Mutations in a minibinder directed against a bacterial NmrA-like protein

A methionine at the end of a short helix, with leucines nearby, marked the site on the target, a bacterial NmrA-like protein. The starting design, a 78-residue minibinder, met this surface with two helices and an N-terminal loop of eight phenylalanines. All structures and binding effects described here were predicted by computation, and none was measured.

Target sequence: MIKKITIIGATGHLGHRVTAKLVEKGVDVTAIVRDPIAAKSKLPANVRLVQGDVSDPDSLTAALQGTETLYITLNTETLDTRLPFHTEREGVINVVAAAKEAGVQHIMQIAGVDYAHPEFSAKGMAYGTNAIRKGGIDAIKASGIPYTFFYCSFFLDSLPKLLMDNQLAVIGNHVNPIWFTNSSDLAELVFKAIDNEAAQNKEFAVQGHEAMTYTEAATEFLGTYAPDADIIQLPMEAISQMGLPEEQTVFMEHVLTFVEQLQEKDVAGETRRVLGSPKYTITSFAQELREEA

Starting binder: FFFFFFFFDDLDDFLAENLEYFRDQLSQFDKDELKEVAEENGIDPDEFFSVMSSGPTDPRSMRLLFKVLLLVILRRNK

Co-folded model of the target and the binder:
Amino acid sequence: MIKKITIIGATGHLGHRVTAKLVEKGVDVTAIVRDPIAAKSKLPANVRLVQGDVSDPDSLTAALQGTETLYITLNTETLDTRLPFHTEREGVINVVAAAKEAGVQHIMQIAGVDYAHPEFSAKGMAYGTNAIRKGGIDAIKASGIPYTFFYCSFFLDSLPKLLMDNQLAVIGNHVNPIWFTNSSDLAELVFKAIDNEAAQNKEFAVQGHEAMTYTEAATEFLGTYAPDADIIQLPMEAISQMGLPEEQTVFMEHVLTFVEQLQEKDVAGETRRVLGSPKYTITSFAQELREEA
Amino acid sequence: FFFFFFFFDDLDDFLAENLEYFRDQLSQFDKDELKEVAEENGIDPDEFFSVMSSGPTDPRSMRLLFKVLLLVILRRNK
């Protein structure tokens, strides 16, 4: 039986790679996108493109017709909870309402690994976008639709985009271990969760094989991806010296402070048992991205 | 999502949106210091100063500007 999935967020940083990997696995993929013409160049040719916008509930009802399994991979790039619309709050609320109306049978969504570390909130170290994202997560949980959440550690996918010619900037003093993951391993887990009753109403931590500091992971990644590249080590104080608007400075400071302070633990045992173990090392994922470049 | 890149979906979009902020910030540094930083890192100072003042907005040029900005900040913090 051919697996089928509808994806919201398919053209995003992680979404386009997960989509491509699911197509490679023979999944029948439909992508709900705001602009199907613009999305055509970003996705495999055999992905069915359907117009829809999370800010337009009527568009979602039409776009979700015939959807059994829905995968949501959206992003939040602000700390301002007062904005009237956030894709991961009001947008996901709209998606849930439309999914119920369309008879969707399974909703999957990505979020951060800090949701698998409840001690973080207790210590006041919560990532600042979580209040926004929580609204969407709570709506999914309250919907009556079986759900699967992927609480992901940091993605190696981001490292090439920080490479400026032959140098990659690392800001802050990173001494805590991180269980880096990648979009290829995430795609495997999404694939294994489709039509899988054992994945329903579950919250899975998504972590790679090994923990290392951000600087160690970047160094190992570059050894394969860009062997001539060096790391520029900058202190946290560098952020305020870039001349950025205050809102962006505050956001960057918050994010990088959180990355410095997160004490990530291996909490992916159930994920490995139910959905499978990671297939990629830092080196093998770096090689895959290098070959795609 | 707790990874470094989630400040922005695309570094080049981030640089384009903030290009004039980076130019303004670079203009606050001594030109001799900027020249020295560029030379120490294998960057043609004439190319850098052309991009800094009114040069092209292609991704390579924007990354060049940002790279020199980070390098001069690094120098000032050491």
């Amino acid at each position: 039986m051919i697996k089928k999935i509808t994806i919201i967020g398919a053209t995003g940083h992680l979404g386009h790679r997960v989509t491509a990997k699911l197509v490679e696995k023979g999944v029948d993929v439909t992508a709900i996108v705001r602009d199907p013409i613009a999305a055509k160049s970003k996705l495999p040719a055999n992905v069915r493109l359907v117009q829809g916008d999370v800010s337009d509930p009527d568009s979602l009802t039409a776009a979700l017709q015939g959807t059994e399994t829905l995968y949501i991979t959206l992003n939040t790039e602000t700390l301002d909870t007062r904005l009237p619309f956030h894709t991961e709050r009001e947008g996901v609320i709209n998606v849930v309402a439309a999914a119920k109306e369309a008879g969707v049978q399974h909703i999957m969504q990505i979020a951060g690994v800090d949701y698998a570390h409840p001690e973080f909130s207790a210590k006041g170290m919560a990532y600042g976008t979580n209040a926004i994202r929580k609204g969407g997560i709570d709506a999914i949980k309250a919907s009556g639709i079986p759900y699967t959440f992927f609480y992901c550690s940091f993605f190696l996918d981001s490292l090439p985009k920080l490479l400026m010619d032959n140098q990659l900037a690392v800001i802050g003093n990173h001494v805590n271990p991180i269980w880096f993951t990648n979009s290829s391993d995430l795609a495997e887990l999404v694939f294994k969760a489709i039509d899988n009753e054992a994945a329903q109403n579950k919250e899975f931590a998504v972590q790679g094989h090994e923990a290392m500091t951000y600087t160690e992971a970047a160094t190992e990644f570059l050894g394969t991806y860009a062997p001539d590249a060096d790391i520029i080590q900058l202190p946290m104080e560098a952020i305020s010296q870039m001349g950025l608007p205050e809102e962006q400075t505050v956001f960057m400071e918050h994010v990088l402070t959180f990355v410095e302070q997160l004490q990530e633990k291996d909490v992916a045992g159930e994920t490995r048992r139910v959905l499978g173990s990671p297939k990629y090392t830092i080196t093998s994922f770096a090689q895959e991205l290098r070959e795609e470049a | 999502f707790f990874f470094f890149f989630f400040f922005f979906d695309d570094l080049d979009d981030f640089l384009a949106e903030n290009l004039e902020y980076f130019r303004d910030q670079l203009s606050q540094f001594d030109k001799d210091e900027l020249k020295e930083v560029a030379e120490e890192n294998g960057i043609d100072p004439d190319e850098f100063f052309s991009v800094m003042s009114s040069g092209p907005t292609d991704p390579r040029s924007m990354r060049l500007l940002f790279k020199v900005l980070l390098l001069v900040i690094l120098r000032r913090n050491k």

Each mutant was compared with the parent sequence, the best design up to that point. Mutated residues always belong to the binder, and the residues they contact to the target.

The first mutant had glutamate in place of Phe2 and tyrosine in place of Phe6, which had grazed the target at Val259 and at Asn75 and Glu77, respectively. With these mutations, the binder was expected to bind about as tightly. In a shifted pose, Tyr6 packed against Glu77, while Glu2 formed a salt bridge with the target's Arg133 but lay near Glu88, so attraction and repulsion may have cancelled.

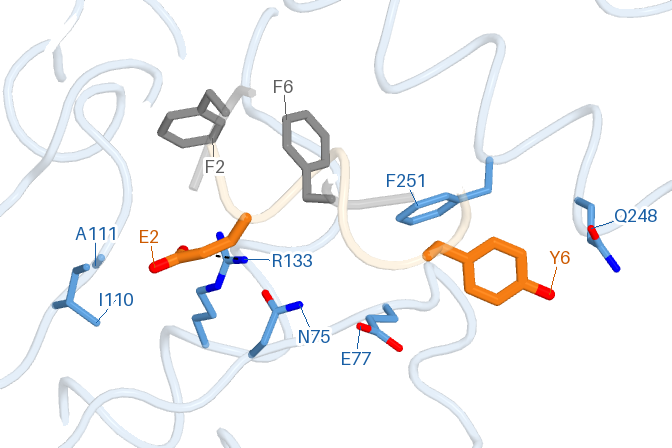
Glu2 and Tyr6 with target Asn75, Glu77 and Arg133, showing old side chains in gray, new ones in orange and target residues in blue. Here and below, any dashes link polar atoms that lie close in one sampled model; the discussion ignores those that don't recur across predictions.

Next came serine in place of Asn18, which had touched Leu244 and hydrogen-bonded to Gln248, and glutamine in place of Ile73, which had rested on Ala238, Gln241 and Met242. Per the model, the pair probably lowered affinity sharply. No reliable pose emerged. Serine may have been too short for the hydrogen bond, or glutamine too polar to cover the methionine.

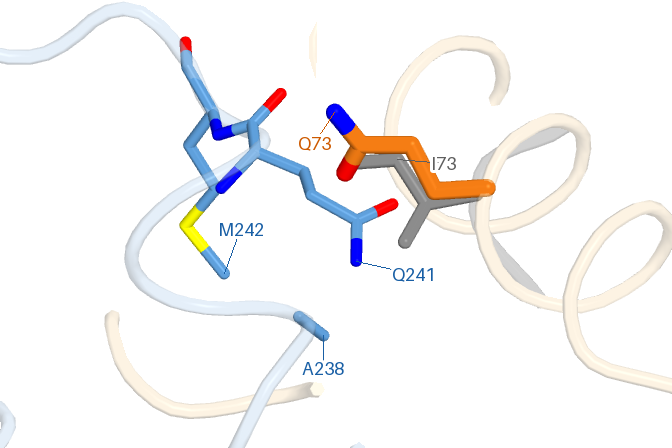
Glutamine in place of Ile73, overlaid on the parent pose beside target Ala238, Gln241 and Met242.

Another mutant combined tyrosine in place of Phe1, leucine in place of Phe8 and histidine in place of Asp9. Phe1 had lacked a stable partner, while Phe8 and the like-charged Asp9 had lain near the target's Glu77. Set against the parent sequence, this mutant was a roughly equivalent binder in the prediction. The pose moved, and Tyr1 settled among Tyr127, Phe154 and Phe258, hydrogen-bonding to Asp114. These added contacts left the unchanged result unexplained.

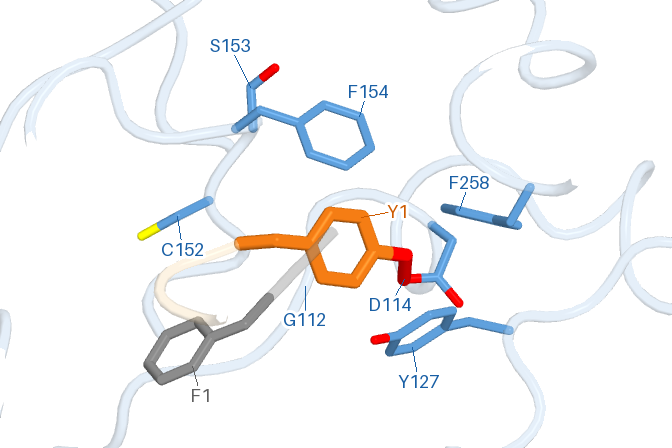
Tyrosine in place of Phe1, with target Asp114, Tyr127, Phe154 and Phe258.

Tryptophan in place of Phe2 and tyrosine in place of Phe3 were joined by phenylalanine in place of Arg63. The old rings had brushed Val259 and Val255, and the arginine had hydrogen-bonded to the backbone of Leu163. Carrying these mutations, the binder was predicted to bind worse. In the altered pose, Trp2 reached Gly112 and Tyr3 hydrogen-bonded to Asp114. Phe63 lay against Met164 and Asp165, where an uncharged ring plausibly suited the acid less well than arginine.

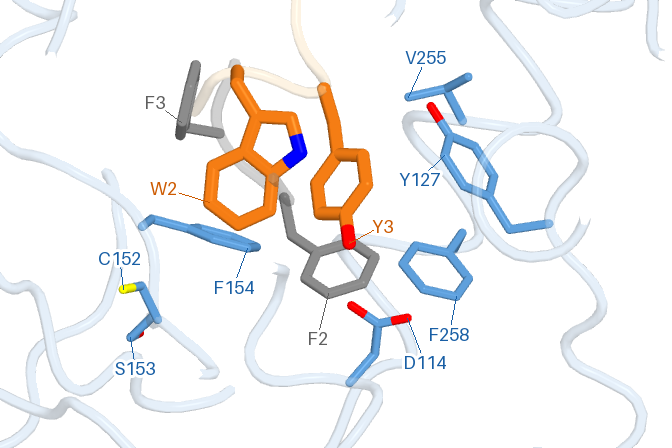
Trp2 and Tyr3, with target Asp114, Phe154 and Phe258.

Isoleucine in place of Phe4, which had leaned on Leu162, was paired with asparagine in place of Asp9, the neighbor of the target's Glu77. Introducing them produced essentially no shift in computed binding. Ile4 found no lasting partner, but the pose adjusted and the binder's Leu11 reached Met164, perhaps compensating. Asn9 only skimmed Lys161.

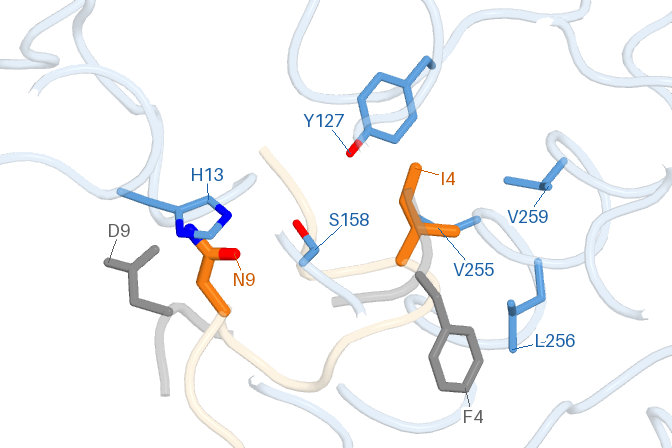
Ile4 and Asn9, with target His13, Tyr127 and Val255.

The following mutant had histidine in place of Phe5, which had contacted Leu162, and tyrosine in place of Leu70, which had nestled among Met164, Leu234 and Met242. Here the mutations greatly lowered predicted binding. His5 moved to His13 and Lys161, Tyr70 retained only Met242, and the binder's Asn18 and Gln25 lost their hydrogen bonds. The tyrosine may have been too bulky for the leucine's space, displacing both helices.

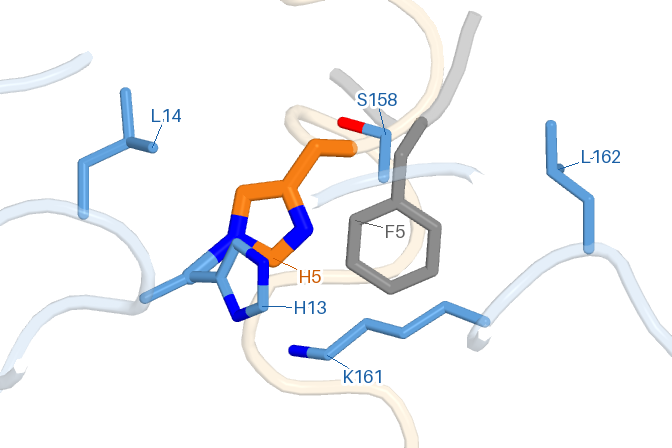
Histidine in place of Phe5, with target His13, Lys161 and Leu162.

Tryptophan in place of Phe8 and phenylalanine in place of Leu11 enlarged two residues that had only fringed the target, at Glu77 and at Lys161 and Leu162. With both, the binder was expected to hold about as tightly. Trp8 stayed peripheral. Phe11 packed against Leu162 and Met164, but the binder's Leu70 lost Met242, possibly offsetting that gain.

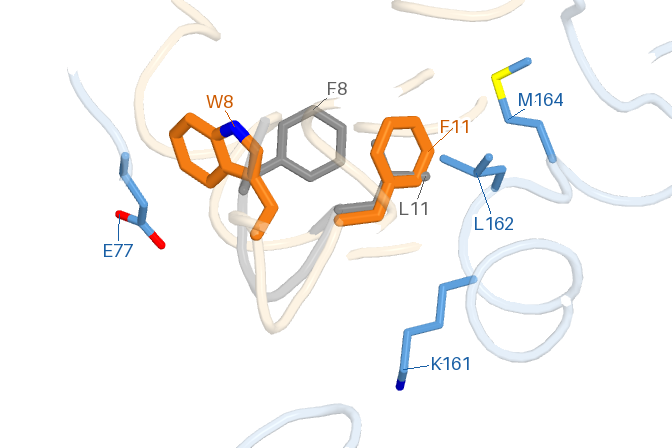
Trp8 and Phe11, with target Glu77, Leu162 and Met164.

Tyrosine in place of Leu70 was then combined with methionine in place of Phe66. Both original residues had covered the target's Met164 and Met242. According to the model, affinity probably fell steeply. Met66 scarcely reached Leu244, Tyr70 again kept only Met242, and the binder's Asn18 and Phe22 came away from Leu244. Two large losses sharing Tyr70 implicated that residue, although it was never tested alone.

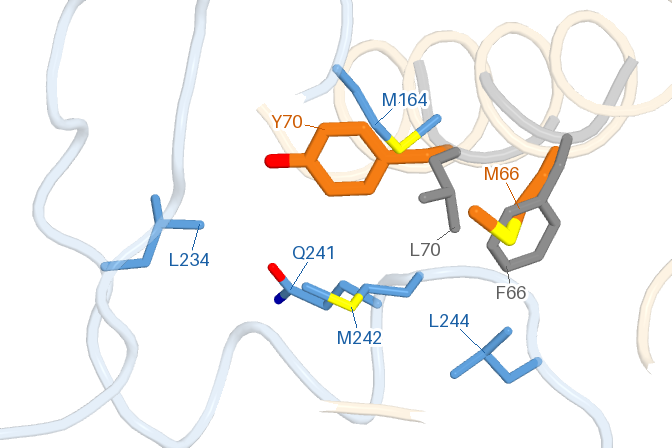
Tyr70 and Met66, with target Met164, Leu234 and Met242.

A further mutant carried tyrosine in place of both Phe3 and Phe5, with aspartate in place of Arg63. The old residues had met Val255 (faintly), Leu162 and the Leu163 backbone, respectively. Relative to the parent sequence, it was a far weaker binder in the prediction, and no dependable pose was found. Aspartate could not donate the arginine's hydrogen bond and might have repelled the target's Asp165, though the new hydroxyls could also have contributed.

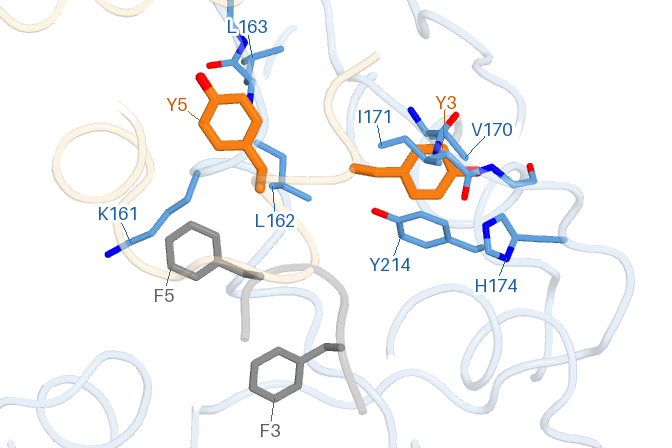
Tyr3 and Tyr5, overlaid on the parent pose with target Lys161, Leu162 and Tyr214.

Arginine in place of Tyr21, tyrosine in place of Leu71 and lysine in place of Arg76 were tested together. Tyr21 had rested on Pro245 and Leu71 on Ile232, while Arg76 had had no consistent partner. Carrying all three, the binder was predicted to bind better, and it became the parent sequence. Arg21 spanned Gly243 and Pro245, Tyr71 kept Ile232 and added a hydrogen bond to Gln167, and Lys76 grazed Gln241. Side chains with a nonpolar stem and polar tip may have suited these edges, but the loop also repacked, and no single mutation could be credited.

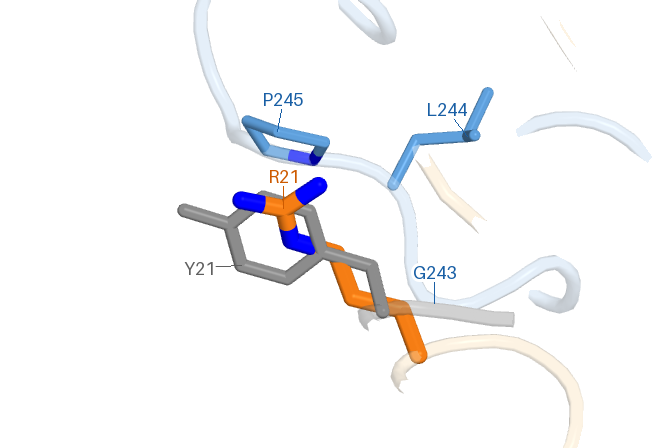
Arginine in place of Tyr21, with target Gly243, Leu244 and Pro245.

In this new parent, Phe6 touched Phe251 and the backbone of Asp9 hydrogen-bonded to Lys161. Introducing tyrosine in place of Phe6 and glutamate in place of Asp9 gave no appreciable shift in modelled binding. Tyr6 kept Phe251 and added Thr129, while Glu9 only brushed Lys161, suggesting that the backbone bond was dispensable.

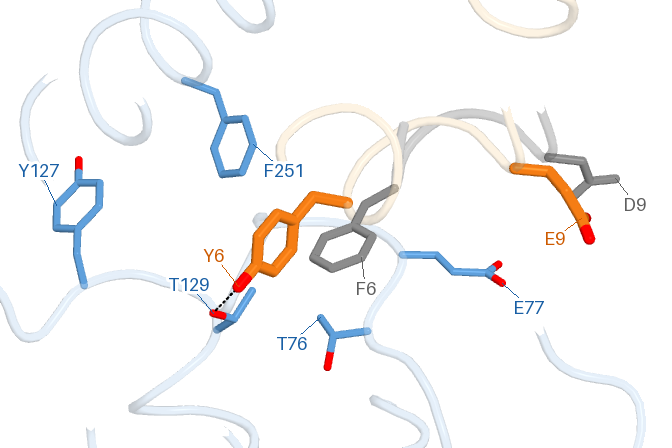
Tyr6 and Glu9, with target Glu77, Thr129 and Phe251.

Glutamate in place of Asp9 recurred with valine in place of Leu11 and tyrosine in place of Phe66. Asp9 had bonded to Lys161, Leu11 had touched Met164, and Phe66 had bridged Met164 and Met242. Here the mutations lowered predicted binding. Glu9 and Val11 preserved their contacts, but Tyr66 lost Met242. Since Glu9 had been tolerated before, a hydroxyl between the methionines was a plausible cause, as was the smaller valine.

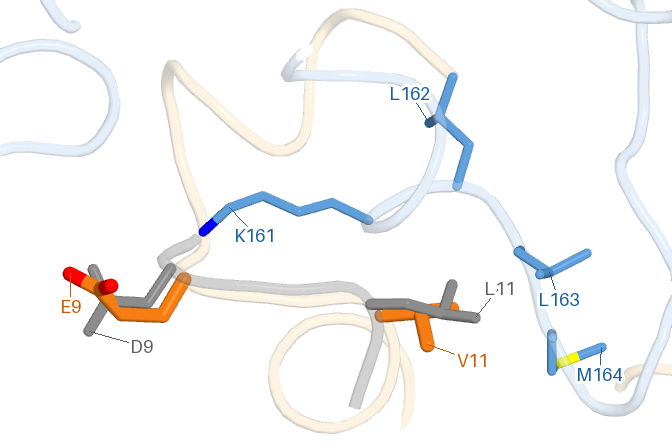
Val11 and Glu9, with target Lys161, Leu162 and Met164.

Leucine in place of Asp9, glutamate in place of Arg21 and phenylalanine in place of Leu74 altered residues that had met Lys161, the Gly243–Pro245 loop and Leu234, respectively. With these, the binder was expected to bind less tightly. The pose shifted, Leu9 disengaged, and Phe74 stayed on Leu234. Glu21 hardly reached the loop, perhaps because it was shorter than arginine.

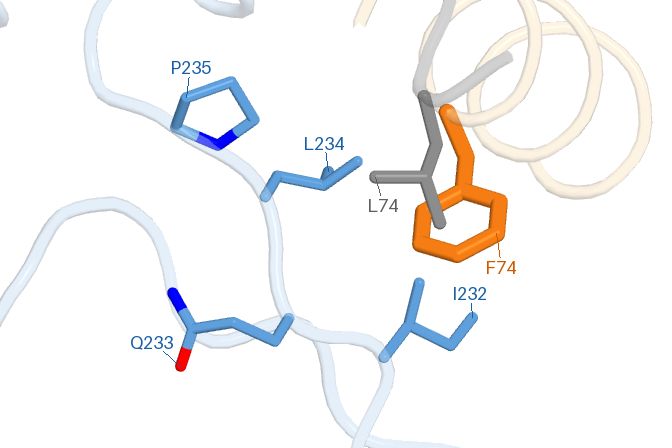
Phenylalanine in place of Leu74, with target Ile232, Leu234 and Pro235.

Another mutant had leucine in place of Phe3, valine in place of Phe5 and histidine in place of Phe14. Phe3 had contacted Ser158, Leu162 and Tyr214, Phe5 had lain on Lys161 and Leu162, and Phe14 had covered Leu244. Per the model, these mutations probably lowered affinity. Leu3 kept Tyr214 and reached Val259, Val5 moved to Phe251, and His14 only skirted Leu244 and Gln248. Smaller or more polar side chains apparently covered the target's leucines less well.

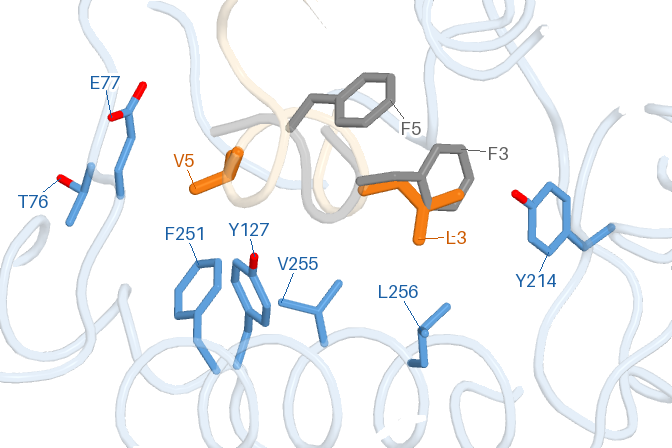
Leu3 and Val5, with target Tyr214, Phe251 and Val255.

Glutamate in place of Phe2, which now touched His13, Leu14 and Asn75, was paired with lysine in place of Leu74, which sat on Leu234. Set against the parent sequence, this mutant was a stronger binder in the prediction and replaced it. Glu2 hydrogen-bonded to His13, and the binder's Phe3 gained a backbone bond to Ser158. Lys74 still packed on Leu234, presumably through its aliphatic stem. Glu2 had brought no gain earlier, in a different pose and with Tyr6, so the benefit may have depended on context or come from Lys74.

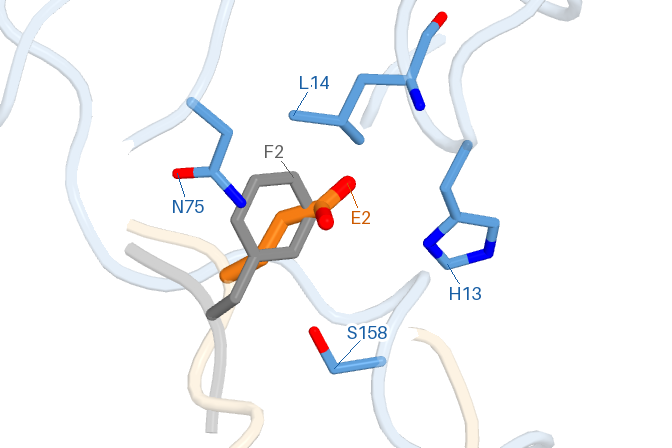
Glutamate in place of Phe2, with target His13, Leu14 and Asn75.

Methionine in place of Phe1 was combined with valine in place of Gln25. Phe1 had occupied a pocket including Tyr127, Phe154 and Phe258, and Gln25 had hydrogen-bonded to the Gln241 backbone. Carrying both, the binder was predicted to bind much like the parent sequence, which was retained. Met1 touched only Gly112, and Val25 made just glancing contacts. The binder's Leu70 regained Met164, but the contacts did not account for such tolerance.

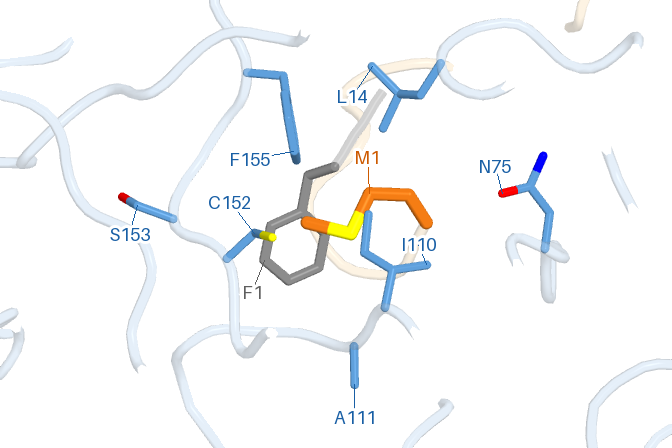
Methionine in place of Phe1, with target Cys152, Ser153 and Phe155.

The best design overall therefore carried Glu2, Arg21, Tyr71, Lys74 and Lys76. It had a confidently modelled interface and was predicted to bind better than the starting design.

Final binder: FEFFFFFFDDLDDFLAENLERFRDQLSQFDKDELKEVAEENGIDPDEFFSVMSSGPTDPRSMRLLFKVLLYVIKRKNK

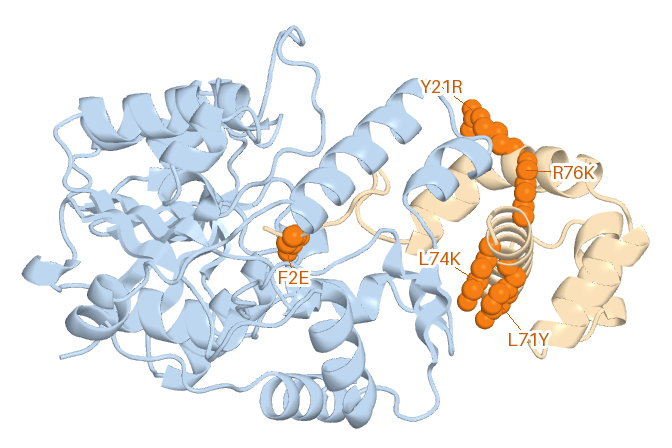
The final complex, with the target pale blue, the binder pale orange and side chains differing from the start as orange spheres.

The predictions favored a hydrophobic core of binder Phe66, Leu70 and Ile73 over the target's Met164, Leu234 and Met242, with Phe14 and Phe22 on Leu244 and Asn18 bonding to Gln248. They also favored phenylalanine at binder positions 3 and 5, against the surface around Phe154, Leu162 and Tyr214. At the margins, they preferred binder Arg63 beside Asp165, Glu2 beside His13, and long, polar-tipped side chains at positions 21, 71 and 74. Binder positions 1, 4, 6, 8, 9 and 25 tolerated change, even where contacts were many. Because mutations always came in groups, individual roles remained inferences, but the predictions argued against tyrosine at position 70, polar groups at 66 or 73, shortening Asn18, removing the positive charge at 63 or reversing it at 21, and replacing the rings at 3, 5 or 14.